# Nanobody mutations against a putative DNA-binding transcriptional regulator

The target was a putative DNA-binding transcriptional regulator from Enterobacteriaceae.

Target sequence: MGWQTRMLELRDKQLIGTNHYHQIRSTLFMMMEWDAEIRERIGVLNYIQQRTGISRSVIAEVLSALRKREYIQMNKGKLVSVTRLPDDY

Starting nanobody, numbered sequentially: QVQLVESGGGLVQAGGSLRLSCAASGRTSGIEVAGWFRQAPGKEREFVAVVLIKGPDADYAHSVKGRFTISRDNAKNTVYLQMNSLKPEDTAVYYCAVNDPDSPRIRYAYWGQGTQVTVSS

Modelled complex:
């Protein structure tokens, strides 16, 4: 199994190792350090996309799952609070 | 570290328009948010608008929604406030503010000197 298979494995591991969830999680924690007067006026999806380059649809799916499990609170697309974020997803 | 200079203020009749500019200089790499505030005589300074520097996301105080638009020209390190349908109640000194580019905590850290807007009835 040659070079191409190895490159695909490394790409898959790179995608898993640079897990979109971990990038989104890190950004959410960073935003919780902001003054609330700014954090609660900036779209969390927009900011995560700006910081990470992850597609809007992937970010929306992750945010929806976190919201449904009450790990985060959002109001009109703005980040209000984070109760906890699981290490893995 | 960051210097901000507002311009474009002046005297205008009610119903008129003005465009304010906020030119940033110094260490502008790492500015992520810019906002406009205003302060009328005898009142506390109040929020007007905020924008992400690298995205289209913006928000406004309720009192100015639909009349004011915040925008930016990143090539010129300049943020604008287009003010339409001006009212005497909009009379104030207008300030721009940005975050500290060296801090991970985003807050309004650097402020301009302000530009006067006077709306006559």
């Amino acid at each position: 199994m040659g070079w191409q298979t190895r490159m695909l494995e490394l790409r898959d591991k790179q995608l898993i190792g640079t897990n979109h969830y971990h990038q989104i999680r890190s950004t959410l924690f960073m935003m919780m350090e902001w003054d609330a007067e700014i954090r609660e006026r900036i779209g969390v999806l927009n900011y995560i996309q700006q910081r990470t380059g992850i597609s809007r649809s992937v970010i929306a799916e992750v945010l929806s799952a976190l919201r449904k499990r009450e790990y985060i609170q959002m109001n009109k697309g703005k980040l209000v609070s984070v109760t906890r974020l699981p290490d893995d997803y | 570290q960051v210097q901000l200079v507002e311009s474009g203020g002046g005297l205008v009749q009610a119903g008129g328009s003005l465009r304010l500019s906020c030119a940033a200089s110094g260490r502008t790499s790492g500015i992520e948010v810019a906002g406009w505030f205003r302060q009328a005589p005898g009142k506390e300074r109040e929020f007007v608008a905020v924008v992400l520097i690298k995205g289209p996301d913006a928000d406004y105080a309720h009192s100015v929604k639909g009349r004011f638009t915040i925008s930016r020209d990143n090539a010129k390190n300049t943020v604008y406030l287009q003010m339409n349908s001006l009212k005497p109640e909009d009379t104030a000194v207008y300030y721009c503010a940005v975050n500290d580019p060296d801090s991970p905590r985003i807050r309004y850290a650097y402020w301009g000197q302000g530009t006067q807007v006077t709306v006559s009835s």

All structures and binding effects here, however plausible, were computed rather than measured.

## Round 1: I106Q

Binder I106, in CDR3, packed against target W34 and I38 and shared a backbone hydrogen bond with D35. I106Q ranked far lower than the starting design, which remained the parent, the best design so far. Glutamine kept the backbone bond and W34 but lost I38, suggesting that a polar amide suited this hydrophobic patch poorly.

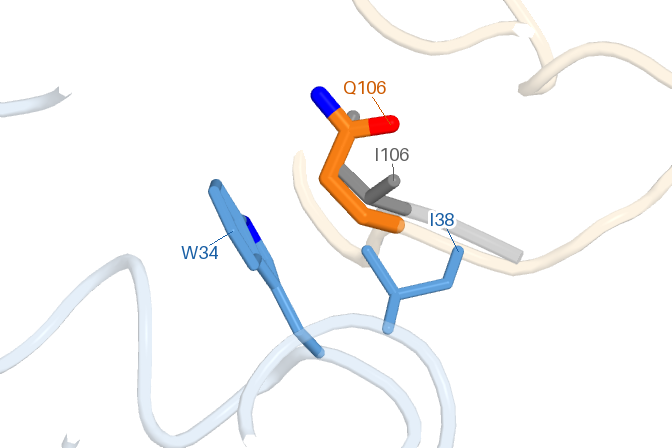
I106Q beside target W34 and I38, with the old side chain gray, the new one orange and target residues blue. In every panel, a dashed line is a polar contact in that particular model; the text counts only contacts that most of the models share.

## Round 2: D59P

In CDR2, binder D59 lay against target R41 and formed a salt bridge with it. D59P was predicted to weaken binding greatly. Proline only grazed R41, and binder V50 also lost touch with that arginine. Removing the charge pair was a likely cause, although proline may also have strained the backbone.

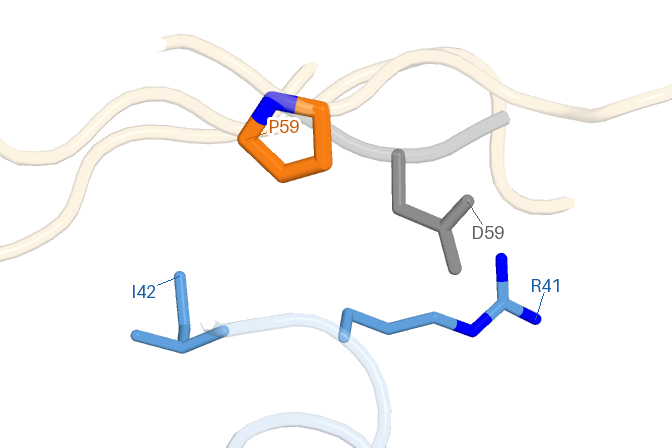
D59P with target R41 and I42.

## Round 3: E32D, R105H and Y108F

Binder E32, in CDR1, hydrogen-bonded to target Y47 and paired with R51. In CDR3, R105 formed a salt bridge with target D35, and Y108 rested on target E37 and I38. Together, E32D, R105H and Y108F ranked lower than the parent. D32 preserved both polar interactions, but H105 exchanged the salt bridge for packing on target E33, and F108 lost E37. Either loss could have contributed.

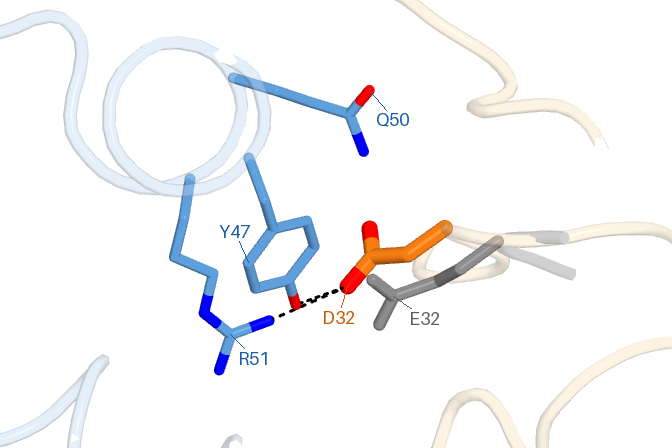
E32D with target Y47, Q50 and R51.

## Round 4: V50D

Binder V50, in CDR2, sat against target R41 and I42. With V50D, predicted binding weakened sharply. The nanobody adopted a different pose, in which D50 paired with target R51. The original site probably could not accommodate a partly buried carboxylate, despite the nearby arginine.

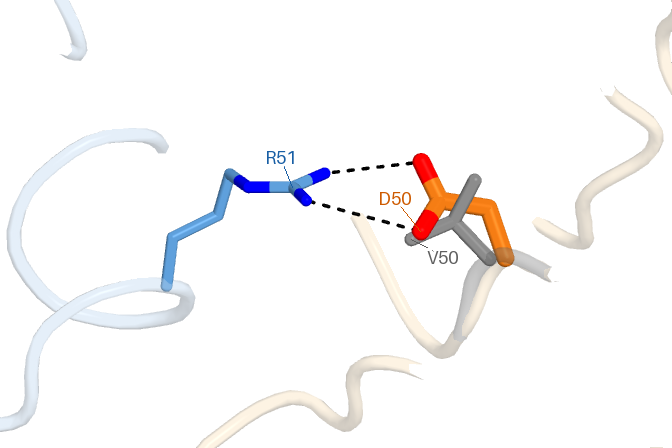
V50D with target R51, the old binder overlaid on the new pose.

## Round 5: D57Q and I106V

Binder D57, in CDR2, hydrogen-bonded to target N46 and the G43 backbone, while I106 covered target W34 and I38. The combination of D57Q and I106V ranked far lower. The complex could not be modelled reliably, so no contacts were available to explain the drop.

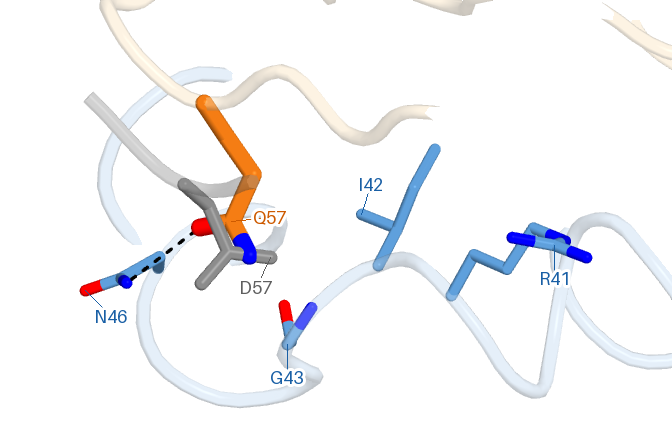
D57Q with target R41, I42, G43 and N46.

## Round 6: I106L

I106L moved the branch point of the binder side chain that touched target W34 and I38. The mutation was predicted to strengthen binding, and this design became the parent. Leucine retained that packing and the backbone bond to target D35. Nearby, the backbone of binder P104 gained a hydrogen bond to target W34, and R105 gained a salt bridge with target E33. Unlike glutamine, leucine kept the position hydrophobic, and its shape may have let CDR3 settle more closely.

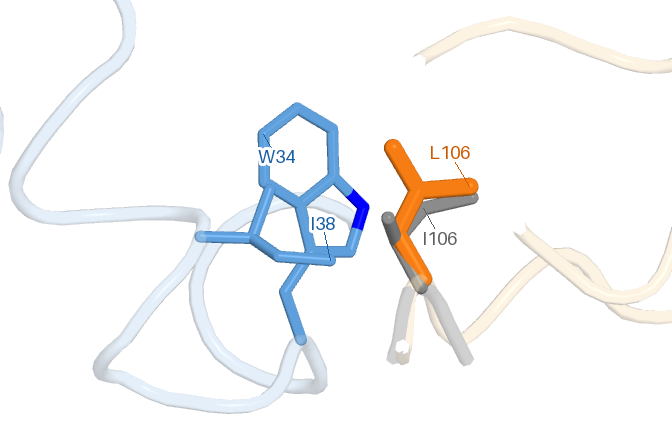
I106L with target W34 and I38.

## Round 7: P104T and Y108F

Binder P104 bonded through its backbone to target W34, and Y108 contacted target E37 and I38. Introducing P104T and Y108F lowered the ranking. F108 kept its packing, whereas T104 lost the hydrogen bond, and a backbone bond from binder Y60 to target R41 also disappeared. Proline may have held CDR3 in a useful shape, but neither mutation was tested alone.

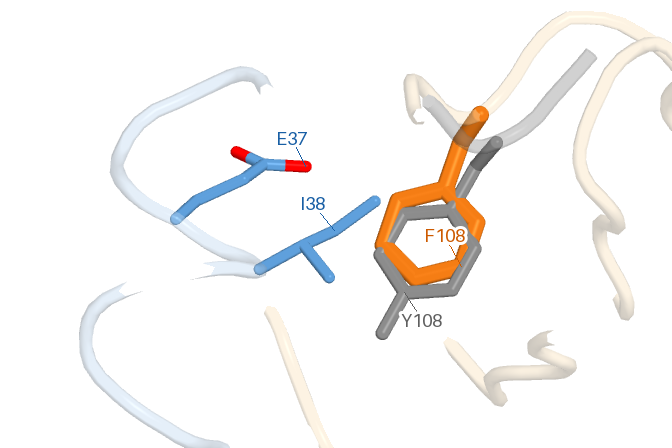
Y108F with target E37 and I38.

## Round 8: L52F, K54N and R105P

In CDR2, binder L52 touched target I42 and Y47, and K54 touched target Q50; in CDR3, R105 paired with target E33. The design with L52F, K54N and R105P ranked higher, and all three were carried forward. In a shifted pose, F52 lay across target I38, R41 and I42, N54 only brushed Q50, and P105 rested on E33. Several polar interactions were lost, including the salt bridge from binder E32 to target R51. Aromatic packing or a stiffer CDR3 may have outweighed those losses.

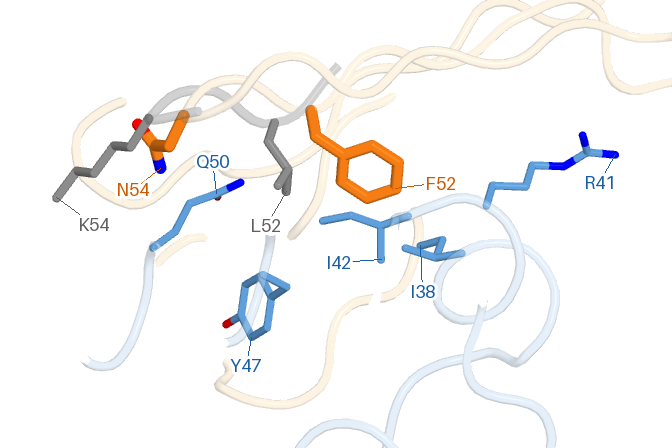
L52F and K54N with target I38, R41, I42, Y47 and Q50.

## Round 9: R107F

Binder R107, in CDR3, leaned on target D35. R107F ranked far below the parent. The pose shifted, leaving phenylalanine in only marginal contact with target I38. Although arginine had shown no salt bridge, its positive charge probably suited the acidic surroundings better than a nonpolar ring.

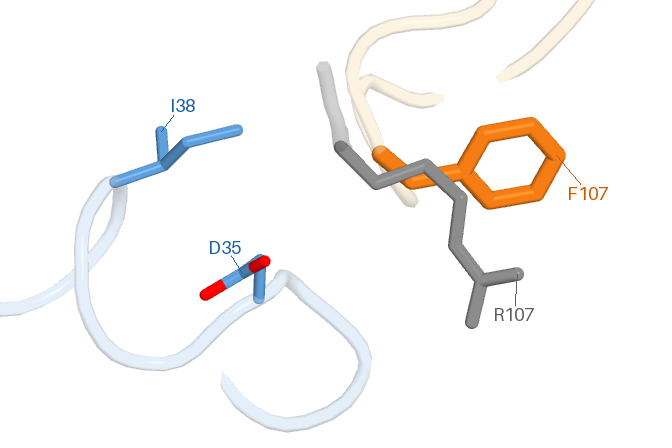
R107F with target D35 and I38.

## Round 10: I31V and G55V

Binder I31, in CDR1, had no persistent target contact, and G55, in CDR2, scarcely reached target Q50. I31V with G55V was predicted to strengthen binding, and both entered the parent. V55 packed against target I42, N46 and Q50, and binder N54 now rested on Q50 too. Because V31 still made no stable contact, the added side chain at 55 was the likelier explanation, though its effect was not isolated.

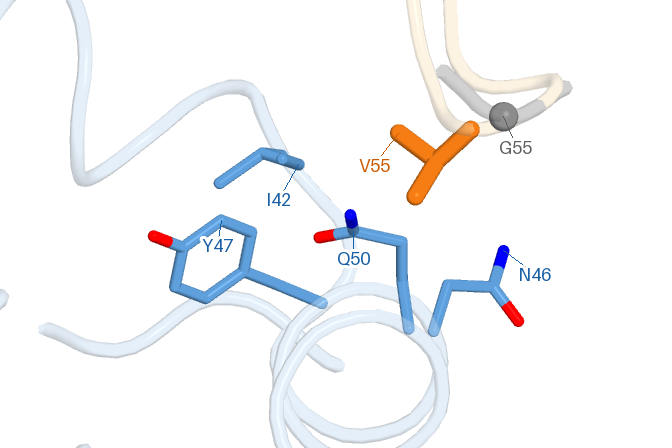
G55V with target I42, N46, Y47 and Q50.

## Round 11: F52I, L106N and Y108F

Binder F52, L106 and Y108 all converged on target I38, with F52 also covering target R41 and I42. A far lower ranking followed F52I, L106N and Y108F. I52 kept target I42 but moved toward N46, Y47 and Q50, while N106 lost I38 and F108 lost E37. Reduced hydrophobic cover over I38 was a plausible cause, echoing I106Q.

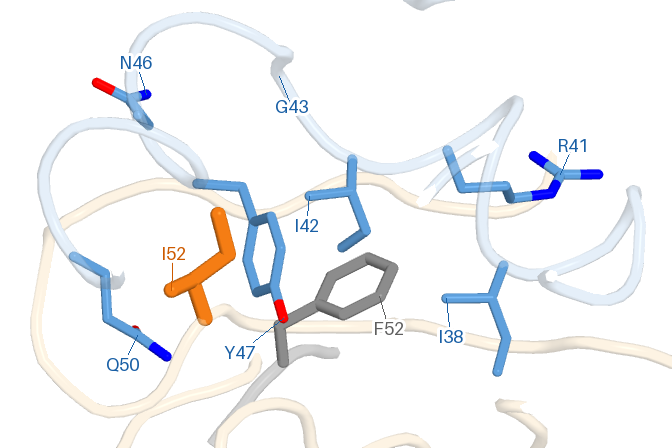
F52I with target I38, R41, I42, G43, N46, Y47 and Q50.

## Round 12: P105D

Binder P105 rested on target E33. P105D left predicted binding about the same, and the parent was retained. Aspartate placed a negative charge near E33, binder Y108 lost target E37, and binder P56 gained contact with target N46. These changes did not clearly explain the result, but position 105 appeared tolerant.

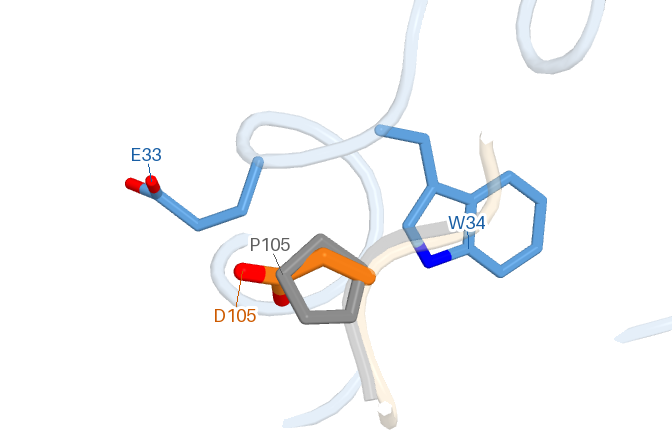
P105D with target E33 and W34, the old binder overlaid on the new pose.

## Round 13: N54Y, D59L and P105V

Binder N54 touched target Q50, D59 paired with target R41, and P105 contacted target E33. Combined, N54Y, D59L and P105V ranked far lower. No dependable pose emerged. Loss of the acid at 59 would be consistent with D59P, but the other mutations could also have been responsible.

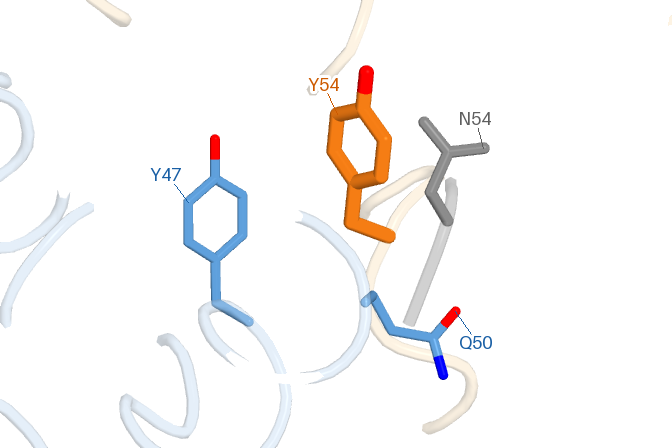
N54Y with target Y47 and Q50.

## Round 14: V33T

In CDR1, binder V33 packed against target I38. V33T was predicted to weaken binding. Threonine maintained the contact, and binder E32 even gained a hydrogen bond to target Y47, so the contacts alone did not explain the decline. Placing a hydroxyl against a hydrophobic side chain may have carried a desolvation cost.

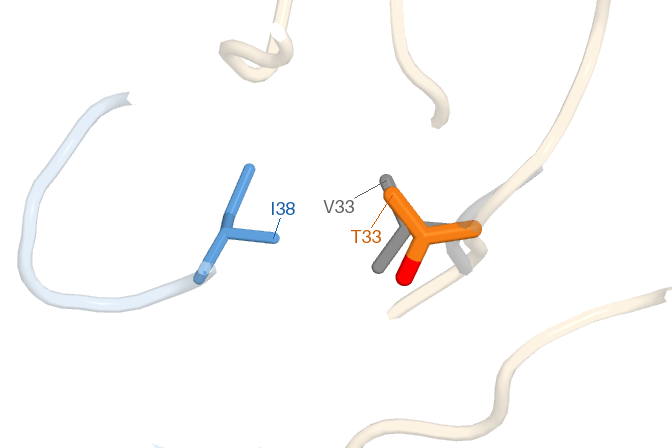
V33T with target I38.

## Round 15: F52M and Y108L

Binder F52 spanned target I38, R41 and I42, and Y108 lay on target E37 and I38. Replacing both rings, through F52M and Y108L, lowered the ranking steeply. M52 touched target I42 and Y47, while L108 kept I38, lost E37 and made a backbone hydrogen bond to D35. Binder L106 also slipped off target I38. The aromatic side chains probably fitted this surface better.

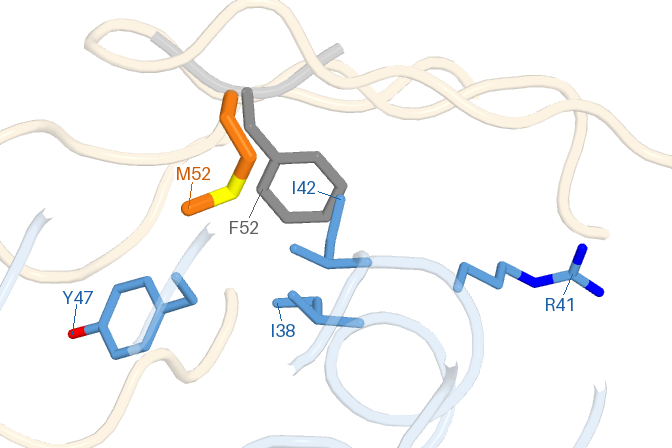
F52M with target I38, R41, I42 and Y47.

## Round 16: D57M

Binder D57 contacted target I42 and hydrogen-bonded to N46 and the G43 backbone. D57M ranked lower. Methionine spread across target I42, N46, Y47 and Q50 but made neither hydrogen bond, and neighboring CDR2 contacts rearranged. Broader packing apparently did not compensate for the lost polar interactions.

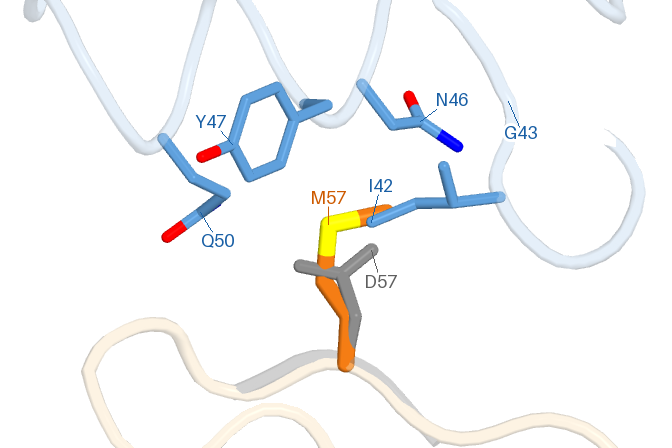
D57M with target I42, G43, N46, Y47 and Q50, the old binder overlaid on the new pose.

## Round 17: E32V, F52M and P56L

Binder E32 and P56 only skimmed target Y47 and N46, respectively, while F52 covered target I38, R41 and I42. Weaker binding was predicted for E32V, F52M and P56L together. V32 packed against target Y47, and L56 remained peripheral. M52 reached target I42, N46, Y47 and Q50 but, like the other replacements for F52, left I38 and R41, which may have contributed to the decline.

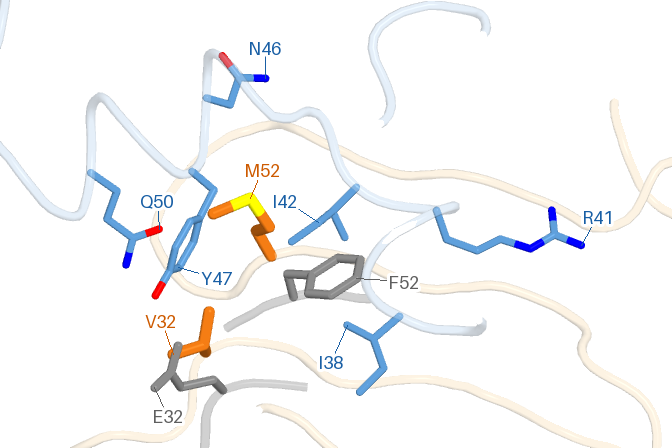
F52M and E32V with target I38, R41, I42, N46, Y47 and Q50.

## Round 18: D59E, L106F and R107F

Binder D59 paired with target R41, L106 lay on target W34 and I38, and R107 touched target D35. The variant carrying D59E, L106F and R107F ranked far lower. Its placement on the target was too uncertain to interpret. R107F had caused a large drop alone, so little could be inferred about the other two mutations.

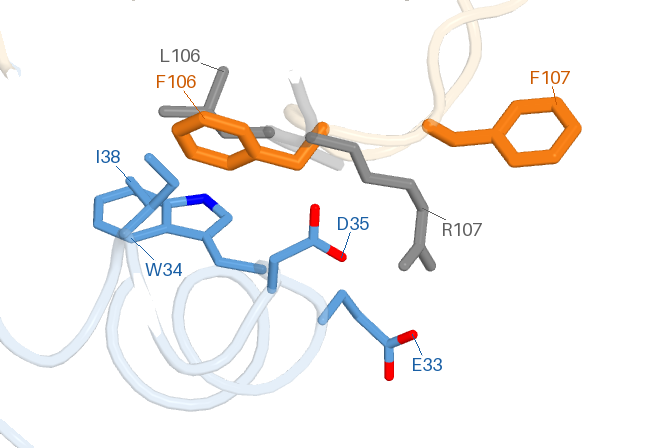
L106F and R107F with target E33, W34, D35 and I38.

## Round 19: N54D and D57N

Binder N54 rested on target Q50, and D57 bonded to target G43 and N46. Swapping amide and acid through N54D and D57N was predicted to weaken binding. D54 formed a backbone hydrogen bond to target Q50, while N57 bonded to the target backbone at R41 and G43 but lost N46. As with D57M, losing the N46 bond may have mattered, although N54D could have shared the cost.

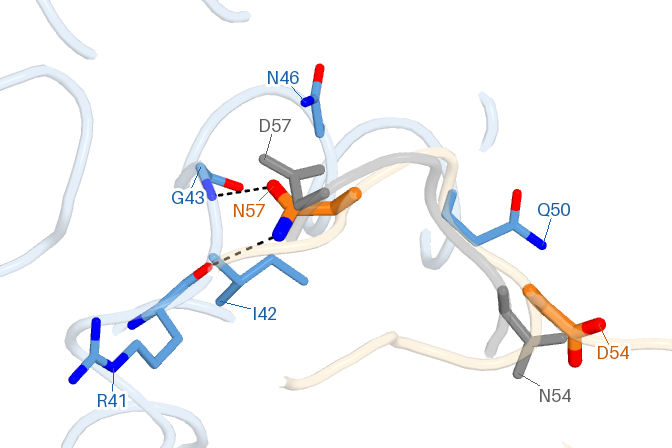
D57N and N54D with target R41, I42, G43, N46 and Q50.

## The best design

The design from round 10 was the best overall. It carried I31V, L52F, K54N, G55V, R105P and I106L, ranked far higher than the start, and had a confidently predicted interface.

Final sequence: QVQLVESGGGLVQAGGSLRLSCAASGRTSGVEVAGWFRQAPGKEREFVAVVFINVPDADYAHSVKGRFTISRDNAKNTVYLQMNSLKPEDTAVYYCAVNDPDSPPLRYAYWGQGTQVTVSS

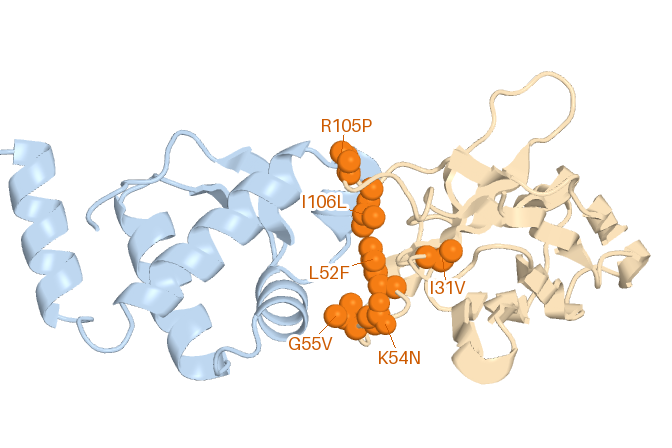
The final complex, with the target pale blue, the binder pale orange and side chains that differ from the start as orange spheres.

## What the target wanted from a binder

The predictions favored hydrophobic cover over target W34, I38 and I42. On the binder, that meant leucine at 106 and valine at 33, supported by phenylalanine at 52, valine at 55 and tyrosine at 108, though those three were assessed only in combinations. Binder V50 and framework F47 packed against target R41.

Around this core, the preferred binder residues were polar: aspartate at 59 to pair with target R41, aspartate at 57 to hydrogen-bond with target G43 and N46, and arginine at 107 beside target D35. Position 105 accepted either proline or aspartate.

The predictions argued against polar side chains at binder positions 33, 50 and 106, against nonpolar replacements for D57, D59 and R107, and, less directly, against giving up the aromatic ring at 52.